# Side-chain replacements in a minibinder against an L7Ae-family protein

The target was a ribosomal L7Ae/L30e/S12e/Gadd45 family protein from Bacillota.

Target sequence: MNDSLLPSIGLARKAGKLILGFDAVSTACKNGTAALVLLSEDLSPKSRKEIVRIAQQYEIRWFDAPFQMGDIDRLLHKRAGILAVSDEGFVRMFLKHLPAHEKEDQTI

Starting binder: SLSPEETAEEIRETIPDPEQALAIFLARFINELEDAPEEERERKLREIERGLEELLGRADPSAARFVAEEAGLFGLPGLARFFYRRAQ

Predicted structure:
Amino acid sequence: MNDSLLPSIGLARKAGKLILGFDAVSTACKNGTAALVLLSEDLSPKSRKEIVRIAQQYEIRWFDAPFQMGDIDRLLHKRAGILAVSDEGFVRMFLKHLPAHEKEDQTI
Amino acid sequence: SLSPEETAEEIRETIPDPEQALAIFLARFINELEDAPEEERERKLREIERGLEELLGRADPSAARFVAEEAGLFGLPGLARFFYRRAQ
Repeated sequence: MNDSLLPSIGLARKAGKLILGFDAVSTACKNGTAALVLLSEDLSPKSRKEIVRIAQQYEIRWFDAPFQMGDIDRLLHKRAGILAVSDEGFVRMFLKHLPAHEKEDQTI
Repeated sequence: SLSPEETAEEIRETIPDPEQALAIFLARFINELEDAPEEERERKLREIERGLEELLGRADPSAARFVAEEAGLFGLPGLARFFYRRAQ
């Protein structure tokens, strides 16, 4: 399971379980449909601070993840640095494919 | 819990889009394959192939190619070969 994160994102999109972009993910956090939030490495510090504040406020798990907005653009033809999944099966899949150090560091 | 064939039947009844149905089914069983002990993976893989065959019974070859490409990206060459044959 070395670098299957992008394939997992692609599969989540096809399954109808992927949420893209600041506004949609923020809404999904607030109404409880987001199960996990992932943030790109190149997300601006301002955007990151704001979405993390929202995820923390609504108790949604979130992680920085090893992808760039350009990777999402190539994969999905939509540029995005903020993603969420709405399904616990994809939460499990994403967590299996995140590097362990990112899972340990994110809430600090 | 439901077998792959039973899961395929439930998904077929609730998800009208065949590509979405195949993606949901595949994601569930990739998780189960990755969790399984190595000595059980070939048996689970054959069970999954039967369930995917049931779902593909109503899908066109492009859906089979999609599944084959996804299986290959997850390092599941048996599934990938199975569905490439169906895509031809």

Every structure and every effect on binding described here was computed, not measured in an experiment.

## 1. L22A

Bearing the L22A replacement, the binder was predicted to bind more strongly than the starting design. Position 22 lay in helix 2, and neither leucine nor alanine there made steady contact with the target. Elsewhere on that helix, Glu19 gained packing against target Lys14, while Asn31 lost a hydrogen bond to target Lys96. The smaller side chain may have let the helix settle differently, though the contacts gave no clear explanation. This variant became the template, the design on which further replacements were made.

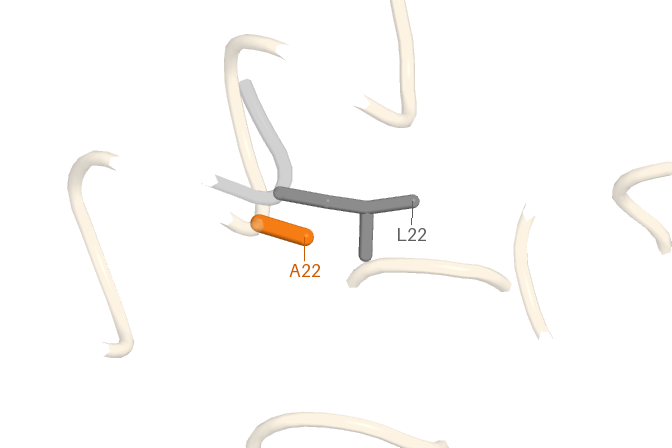
L22A, with the old side chain gray and the new one orange; target residues, blue in close-ups, are too distant to appear here. Here and below, any dashes link polar atoms that lie close in one sampled model; the description keeps to bonds found in a majority of the models.

## 2. Q20T, A27K and I48M

Carrying Q20T, A27K and I48M, the binder was expected to bind far worse than the template. In the template's helix 2, Gln20 had hydrogen-bonded to the backbone of target Ala15, and Ala27 had rested against target Phe90. Binder Ile48, in helix 3, had no steady partner on the target. The variant could not be placed reliably, and this result alone could not apportion the blame.

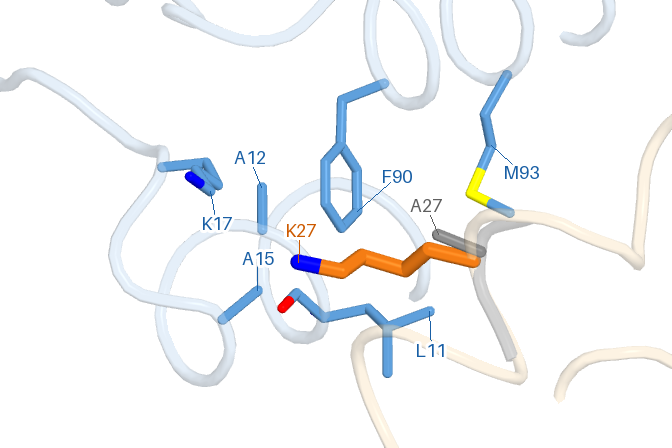
A27K, with the variant overlaid on the template's pose, near target Leu11, Ala15, Phe90 and Met93.

## 3. A27K

A27K alone was flagged in the prediction as probably much looser than the template. The snug contact between binder Ala27 and target Phe90 gave way to a complex with no dependable arrangement. A methyl group suits a tight spot against an aromatic ring, whereas lysine presumably brought too much length and a charge that is costly to bury.

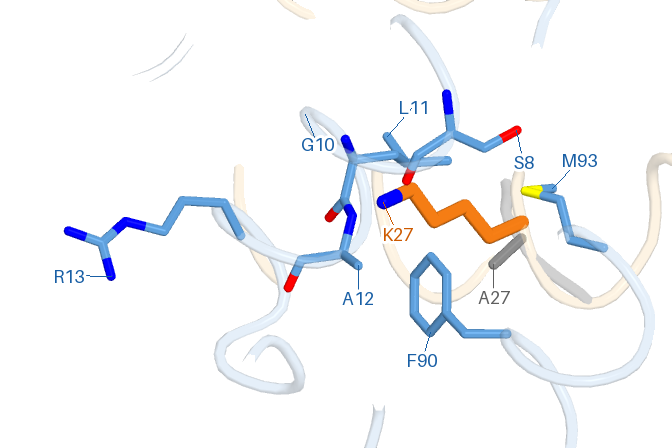
A27K laid onto the template's pose, with target residues including Ser8, Leu11, Phe90 and Met93.

## 4. Q20T

For the Q20T variant, the computed verdict was a severely impaired binder. Threonine still packed against target Ala15 but lost the hydrogen bond that binder Gln20 had made to that residue's backbone. Its short, branched side chain probably could not reach as far as the glutamine amide, which suggested that packing alone was insufficient here.

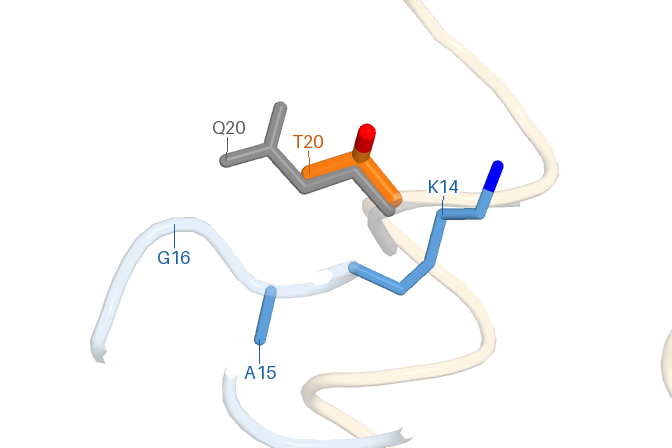
Q20T beside target Lys14, Ala15 and Gly16.

## 5. E70D

Taken on its own, E70D appeared to strongly disfavor binding in the model. Like Glu70 before it, Asp70 in binder helix 4 lay against target Leu11, and it added a salt bridge to target Lys14. However, binder Glu19 lost both its salt bridge and its packing with that same lysine. The shorter acid seemed to have drawn Lys14 away from a more useful partner.

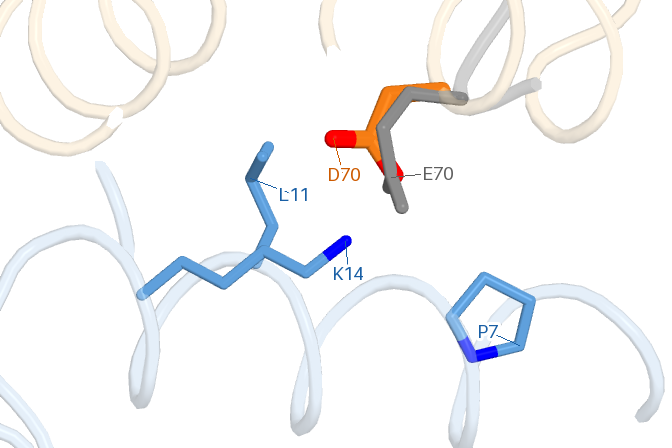
E70D with target Pro7, Leu11 and Lys14.

## 6. E10S

The E10S variant was classed as neutral for predicted affinity. Neither glutamate nor serine at this helix 1 position had a lasting contact with the target, consistent with the charge mattering little. The template still carried only L22A.

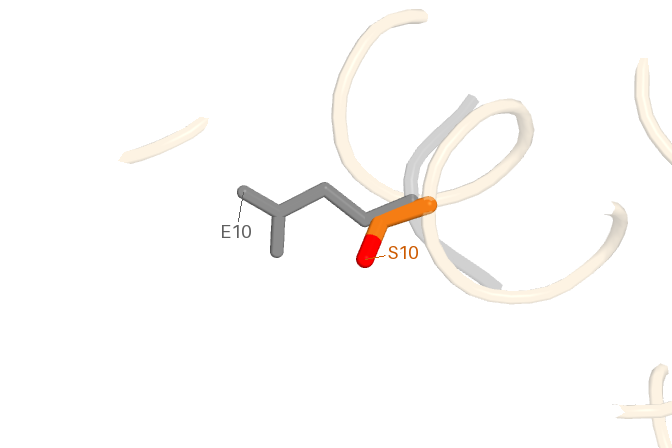
E10S, with no target residue near enough to draw.

## 7. A27R

Bearing A27R, the binder was predicted to hold the target far less strongly than the template did. Where binder Ala27 had fitted against target Phe90, arginine left no trustworthy bound structure. As with lysine, a long, charged side chain probably could not be housed against this hydrophobic patch.

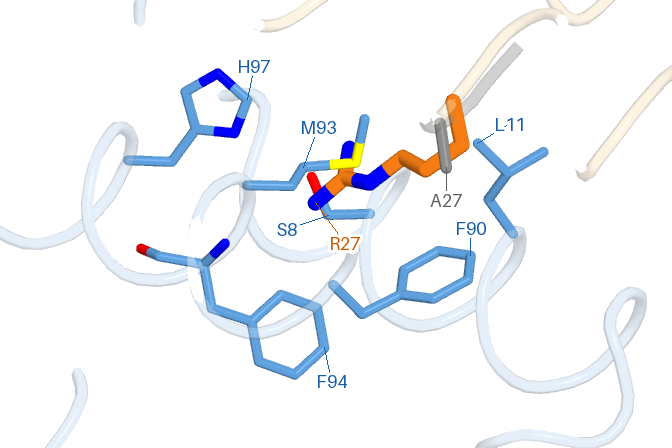
A27R superimposed on the template's pose, near target Leu11, Phe90, Met93 and Phe94.

## 8. P4A, Q20T and A27K

Carrying P4A, Q20T and A27K, the binder was modelled as binding far worse than the template. Binder Pro4, in helix 1, had made no steady target contact, while Gln20 and Ala27 had engaged target Ala15 and Phe90, respectively. No reliable complex emerged. Q20T and A27K had each been very damaging alone, so the result said little about P4A except that it did not rescue them.

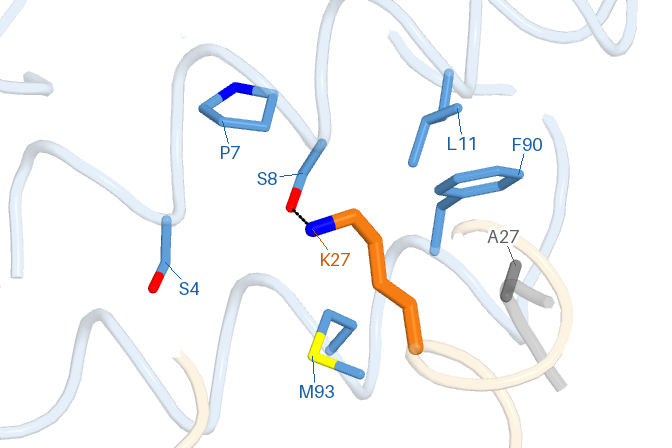
A27K with target residues including Pro7, Leu11, Phe90 and Met93.

## 9. L26Y

The prediction flagged L26Y as probably far looser than the template. Leu26, in binder helix 2, had only grazed target Leu11 and Met93, yet with tyrosine the binder's placement became uncertain. A light contact need not mean spare room: the rigid ring and its hydroxyl may have crowded the interface or disturbed the binder's own packing.

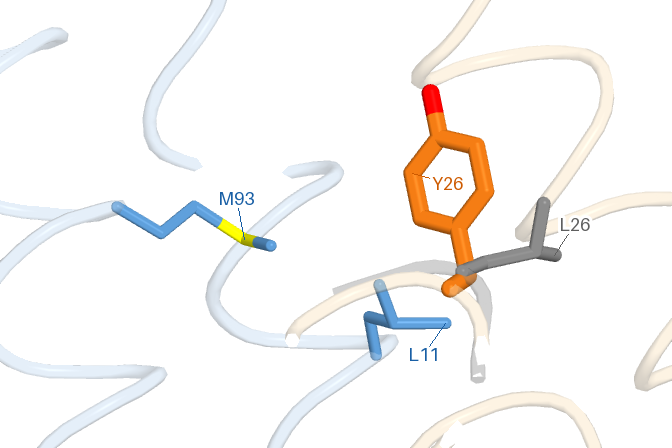
L26Y next to target Leu11 and Met93.

## 10. F74S

The computed verdict on F74S was a greatly impaired binder. Phe74, in binder helix 4, had spread across target Ser4, Pro7, Ser8, Leu11 and Met93, bridging the target's N-terminal and C-terminal helices. With serine, no convincing binding mode remained, most likely because a small polar group could not cover that largely nonpolar surface.

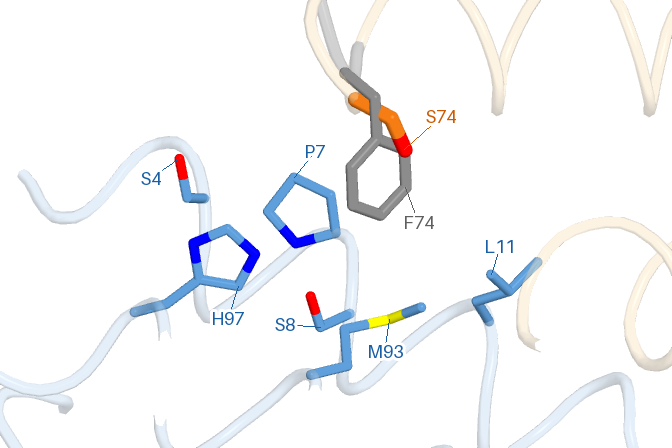
F74S among target Ser4, Pro7, Ser8, Leu11, Met93 and His97.

## 11. N31W

By itself, N31W appeared to disfavor modelled binding. Asn31, in binder helix 2, had hydrogen-bonded to the backbone of target Gly89, packed against Arg92 and Met93, and used its own backbone to bond with target Lys96. Tryptophan leaned on Arg92 and Lys96 but gave up the hydrogen bonds and the Met93 contact. The extra bulk apparently did not repay the loss of well-placed polar interactions.

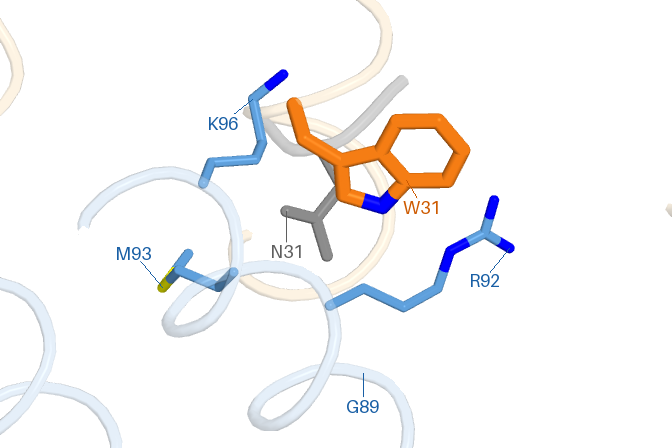
N31W with target Gly89, Arg92, Met93 and Lys96.

## 12. I24V, F66L and L73E

The combination of I24V, F66L and L73E was classed as reducing predicted affinity. In helix 2, Ile24 had packed against target Ala15, whereas valine only brushed Ala15 and Lys17. In helix 4, Leu66 and Glu73 kept their predecessors' contacts with target Lys14 and Pro7, respectively. Binder Glu19 again lost its salt bridge and packing with Lys14. Smaller side chains may have loosened the fit around Lys14 and Ala15, but no replacement was tested separately.

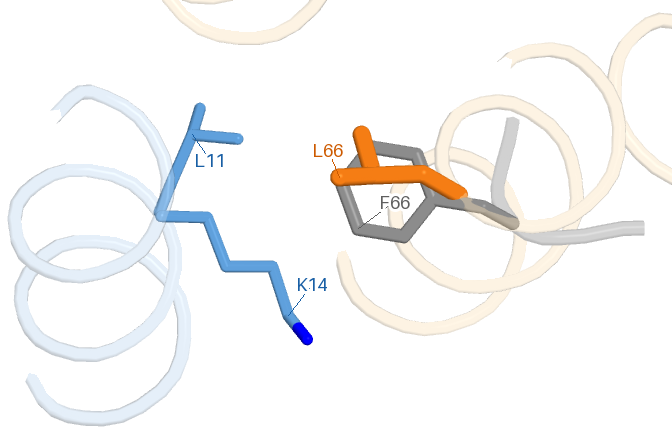
F66L beside target Leu11 and Lys14.

## 13. N31E, E34M and L73Q

Bearing N31E, E34M and L73Q, the binder was expected to bind less strongly than the template. Binder Glu31 touched target Met93 and Lys96 but lacked asparagine's hydrogen bonds and its Arg92 contact. Further along helix 2, Glu34 had lain against target Met1, while methionine only skimmed His97. Binder Gln73 retained the contact with target Pro7, but binder Ile30 came off target Met93. Losing the Asn31 hydrogen bonds was a plausible contributor, as in N31W, though the effects could not be separated.

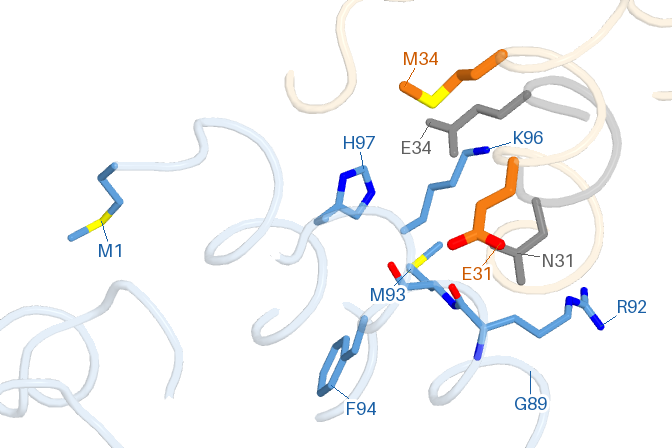
N31E and E34M with target residues including Met1, Gly89, Arg92, Met93, Lys96 and His97.

## 14. I30S, E34N and F66Y

Carrying I30S, E34N and F66Y, the binder was computed to bind far worse than the template. Binder Ile30, Glu34 and Phe66 had contacted target Met93, Met1 and Lys14, respectively, and the new complex was too uncertain to read. Serine may have removed hydrophobic cover from Met93, but the other replacements could also have contributed.

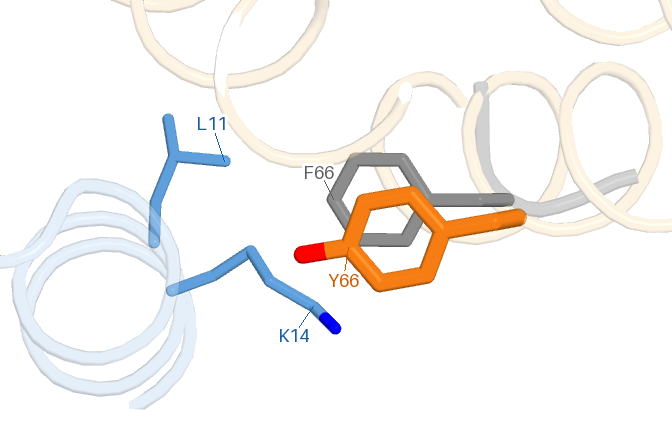
F66Y, with the variant set onto the template's pose, beside target Leu11 and Lys14.

## 15. I11L, P18S and K44I

Together, I11L, P18S and K44I were flagged by the prediction as probably tighter than the template. They sat in binder helices 1, 2 and 3, respectively, and none had steady target contact before or after, so the contacts did not explain the gain. A change in internal packing or helix positioning was possible, with no single replacement earning the credit. This variant, which retained L22A, became the template.

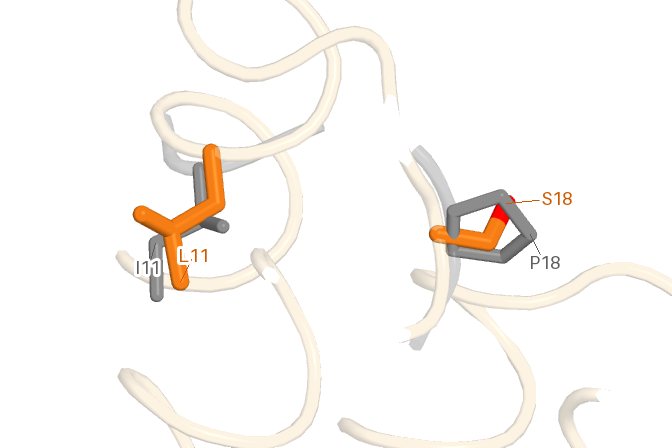
I11L and P18S on the binder, with no target residue close enough to show.

## 16. A23L, E70D and L73M

For A23L, E70D and L73M, the modelled verdict was a heavily impaired binder relative to the new template. Ala23, in helix 2, had nestled against target Leu11, Lys14 and Ala15, and leucine lost the Leu11 contact. Binder Met73 stayed on target Pro7. Binder Asp70 stayed on target Leu11 and again paired with Lys14 as the Glu19 bridge disappeared.

At target Ala15, the hydrogen bond from binder Gln20 and the packing from Ile24 also vanished, perhaps because the larger Leu23 propped the helix away. New salt bridges, from binder Arg28 to target Asp87 and binder Glu34 to target Lys96, did not compensate. E70D had already been very harmful alone, so the others' share remained unclear.

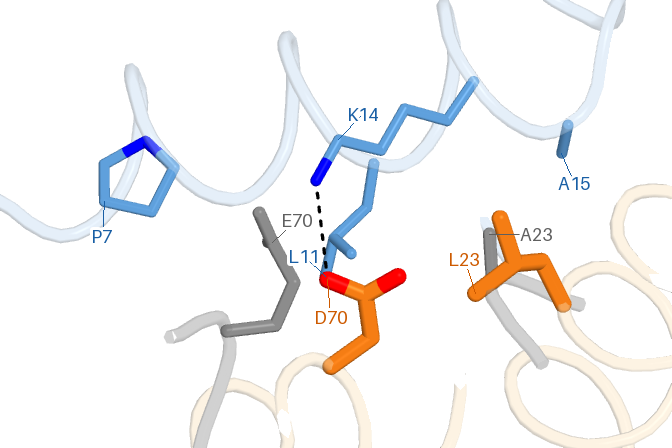
A23L and E70D with target Pro7, Leu11, Lys14 and Ala15.

## 17. E54R

Taken alone, E54R appeared neutral for predicted binding. This helix 3 position had no steady target contact with either side chain, which probably explained why reversing its charge mattered so little. The replacement was not kept.

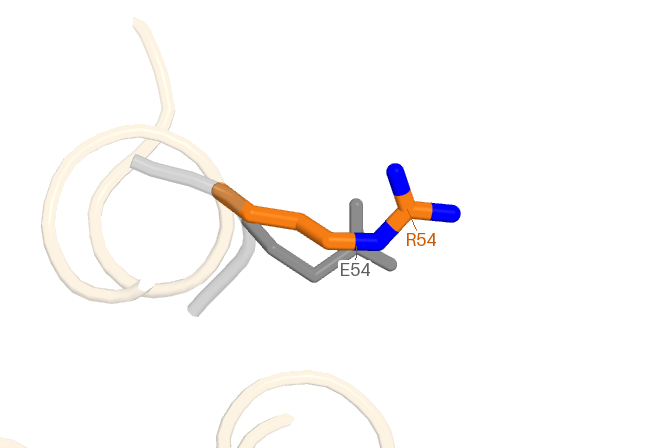
E54R, with no target residue within drawing distance.

## 18. A27P, E34L and F66Y

The variant with A27P, E34L and F66Y was classed as lowering predicted affinity. Binder Pro27 kept alanine's contact with target Phe90 and added Leu11 and Met93. Binder Leu34 lost glutamate's faint contacts with target Lys96 and His97, while Tyr66 lay against target Lys14 as phenylalanine had. Binder Arg28 gained a salt bridge to target Asp87, and binder Asn31 gained packing against Lys96. Proline lacks the backbone NH that a helix uses for hydrogen bonding, so strain in helix 2 may have outweighed these additions, although A27P was never tested alone.

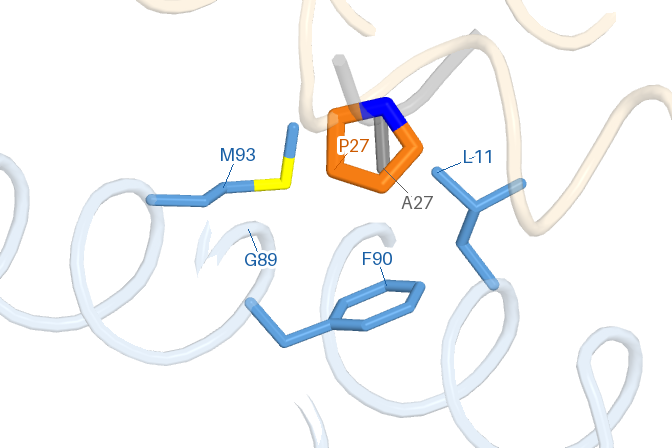
A27P among target Leu11, Gly89, Phe90 and Met93.

## The best design and what the predictions favored

Variant 15, carrying I11L, P18S, L22A and K44I, was the best overall. It was predicted to bind far better than the starting design, and its interface was modelled with confidence.

Final binder: SLSPEETAEELRETIPDSEQAAAIFLARFINELEDAPEEERERILREIERGLEELLGRADPSAARFVAEEAGLFGLPGLARFFYRRAQ

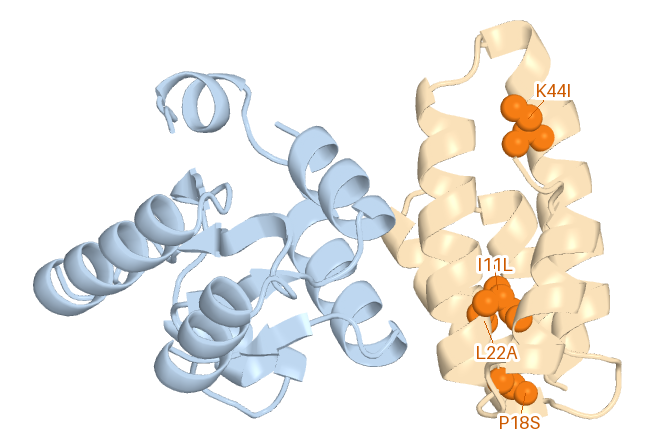
The whole final complex, with the target pale blue, the binder pale orange and the side chains that differ from the start as orange spheres.

The predictions favored preserving the binding face of helices 2 and 4, since every retained replacement lay outside it. The target's hydrophobic patch called for a large aromatic at binder position 74, covering target Pro7, Ser8, Leu11 and Met93. Aliphatic side chains accompanied it: binder Leu26 on target Leu11, Ile30 on Met93 and Leu73 on Pro7. Small alanines suited binder position 27, against target Phe90, and position 23, against target Leu11, Lys14 and Ala15. Binder Ile24 and Phe66 added cover over target Ala15 and Lys14. The evidence for positions 23, 24, 30, 66 and 73 came only from combined replacements and was less certain.

Around that patch, the predictions favored polar side chains with the reach to meet their partners: binder Gln20 and Asn31 bonding to the backbones of target Ala15 and Gly89, and binder Glu19 pairing with target Lys14, with glutamate kept at position 70. Binder Asp35 bridged target Arg92 and Lys96 but was never varied.

The predictions argued against long cationic residues at binder position 27, tyrosine at 26, serine at 74, aspartate at 70, and replacements that gave up the hydrogen bonds at 20 or 31. New salt bridges or extra packing did not pay off when they came at the expense of these interactions.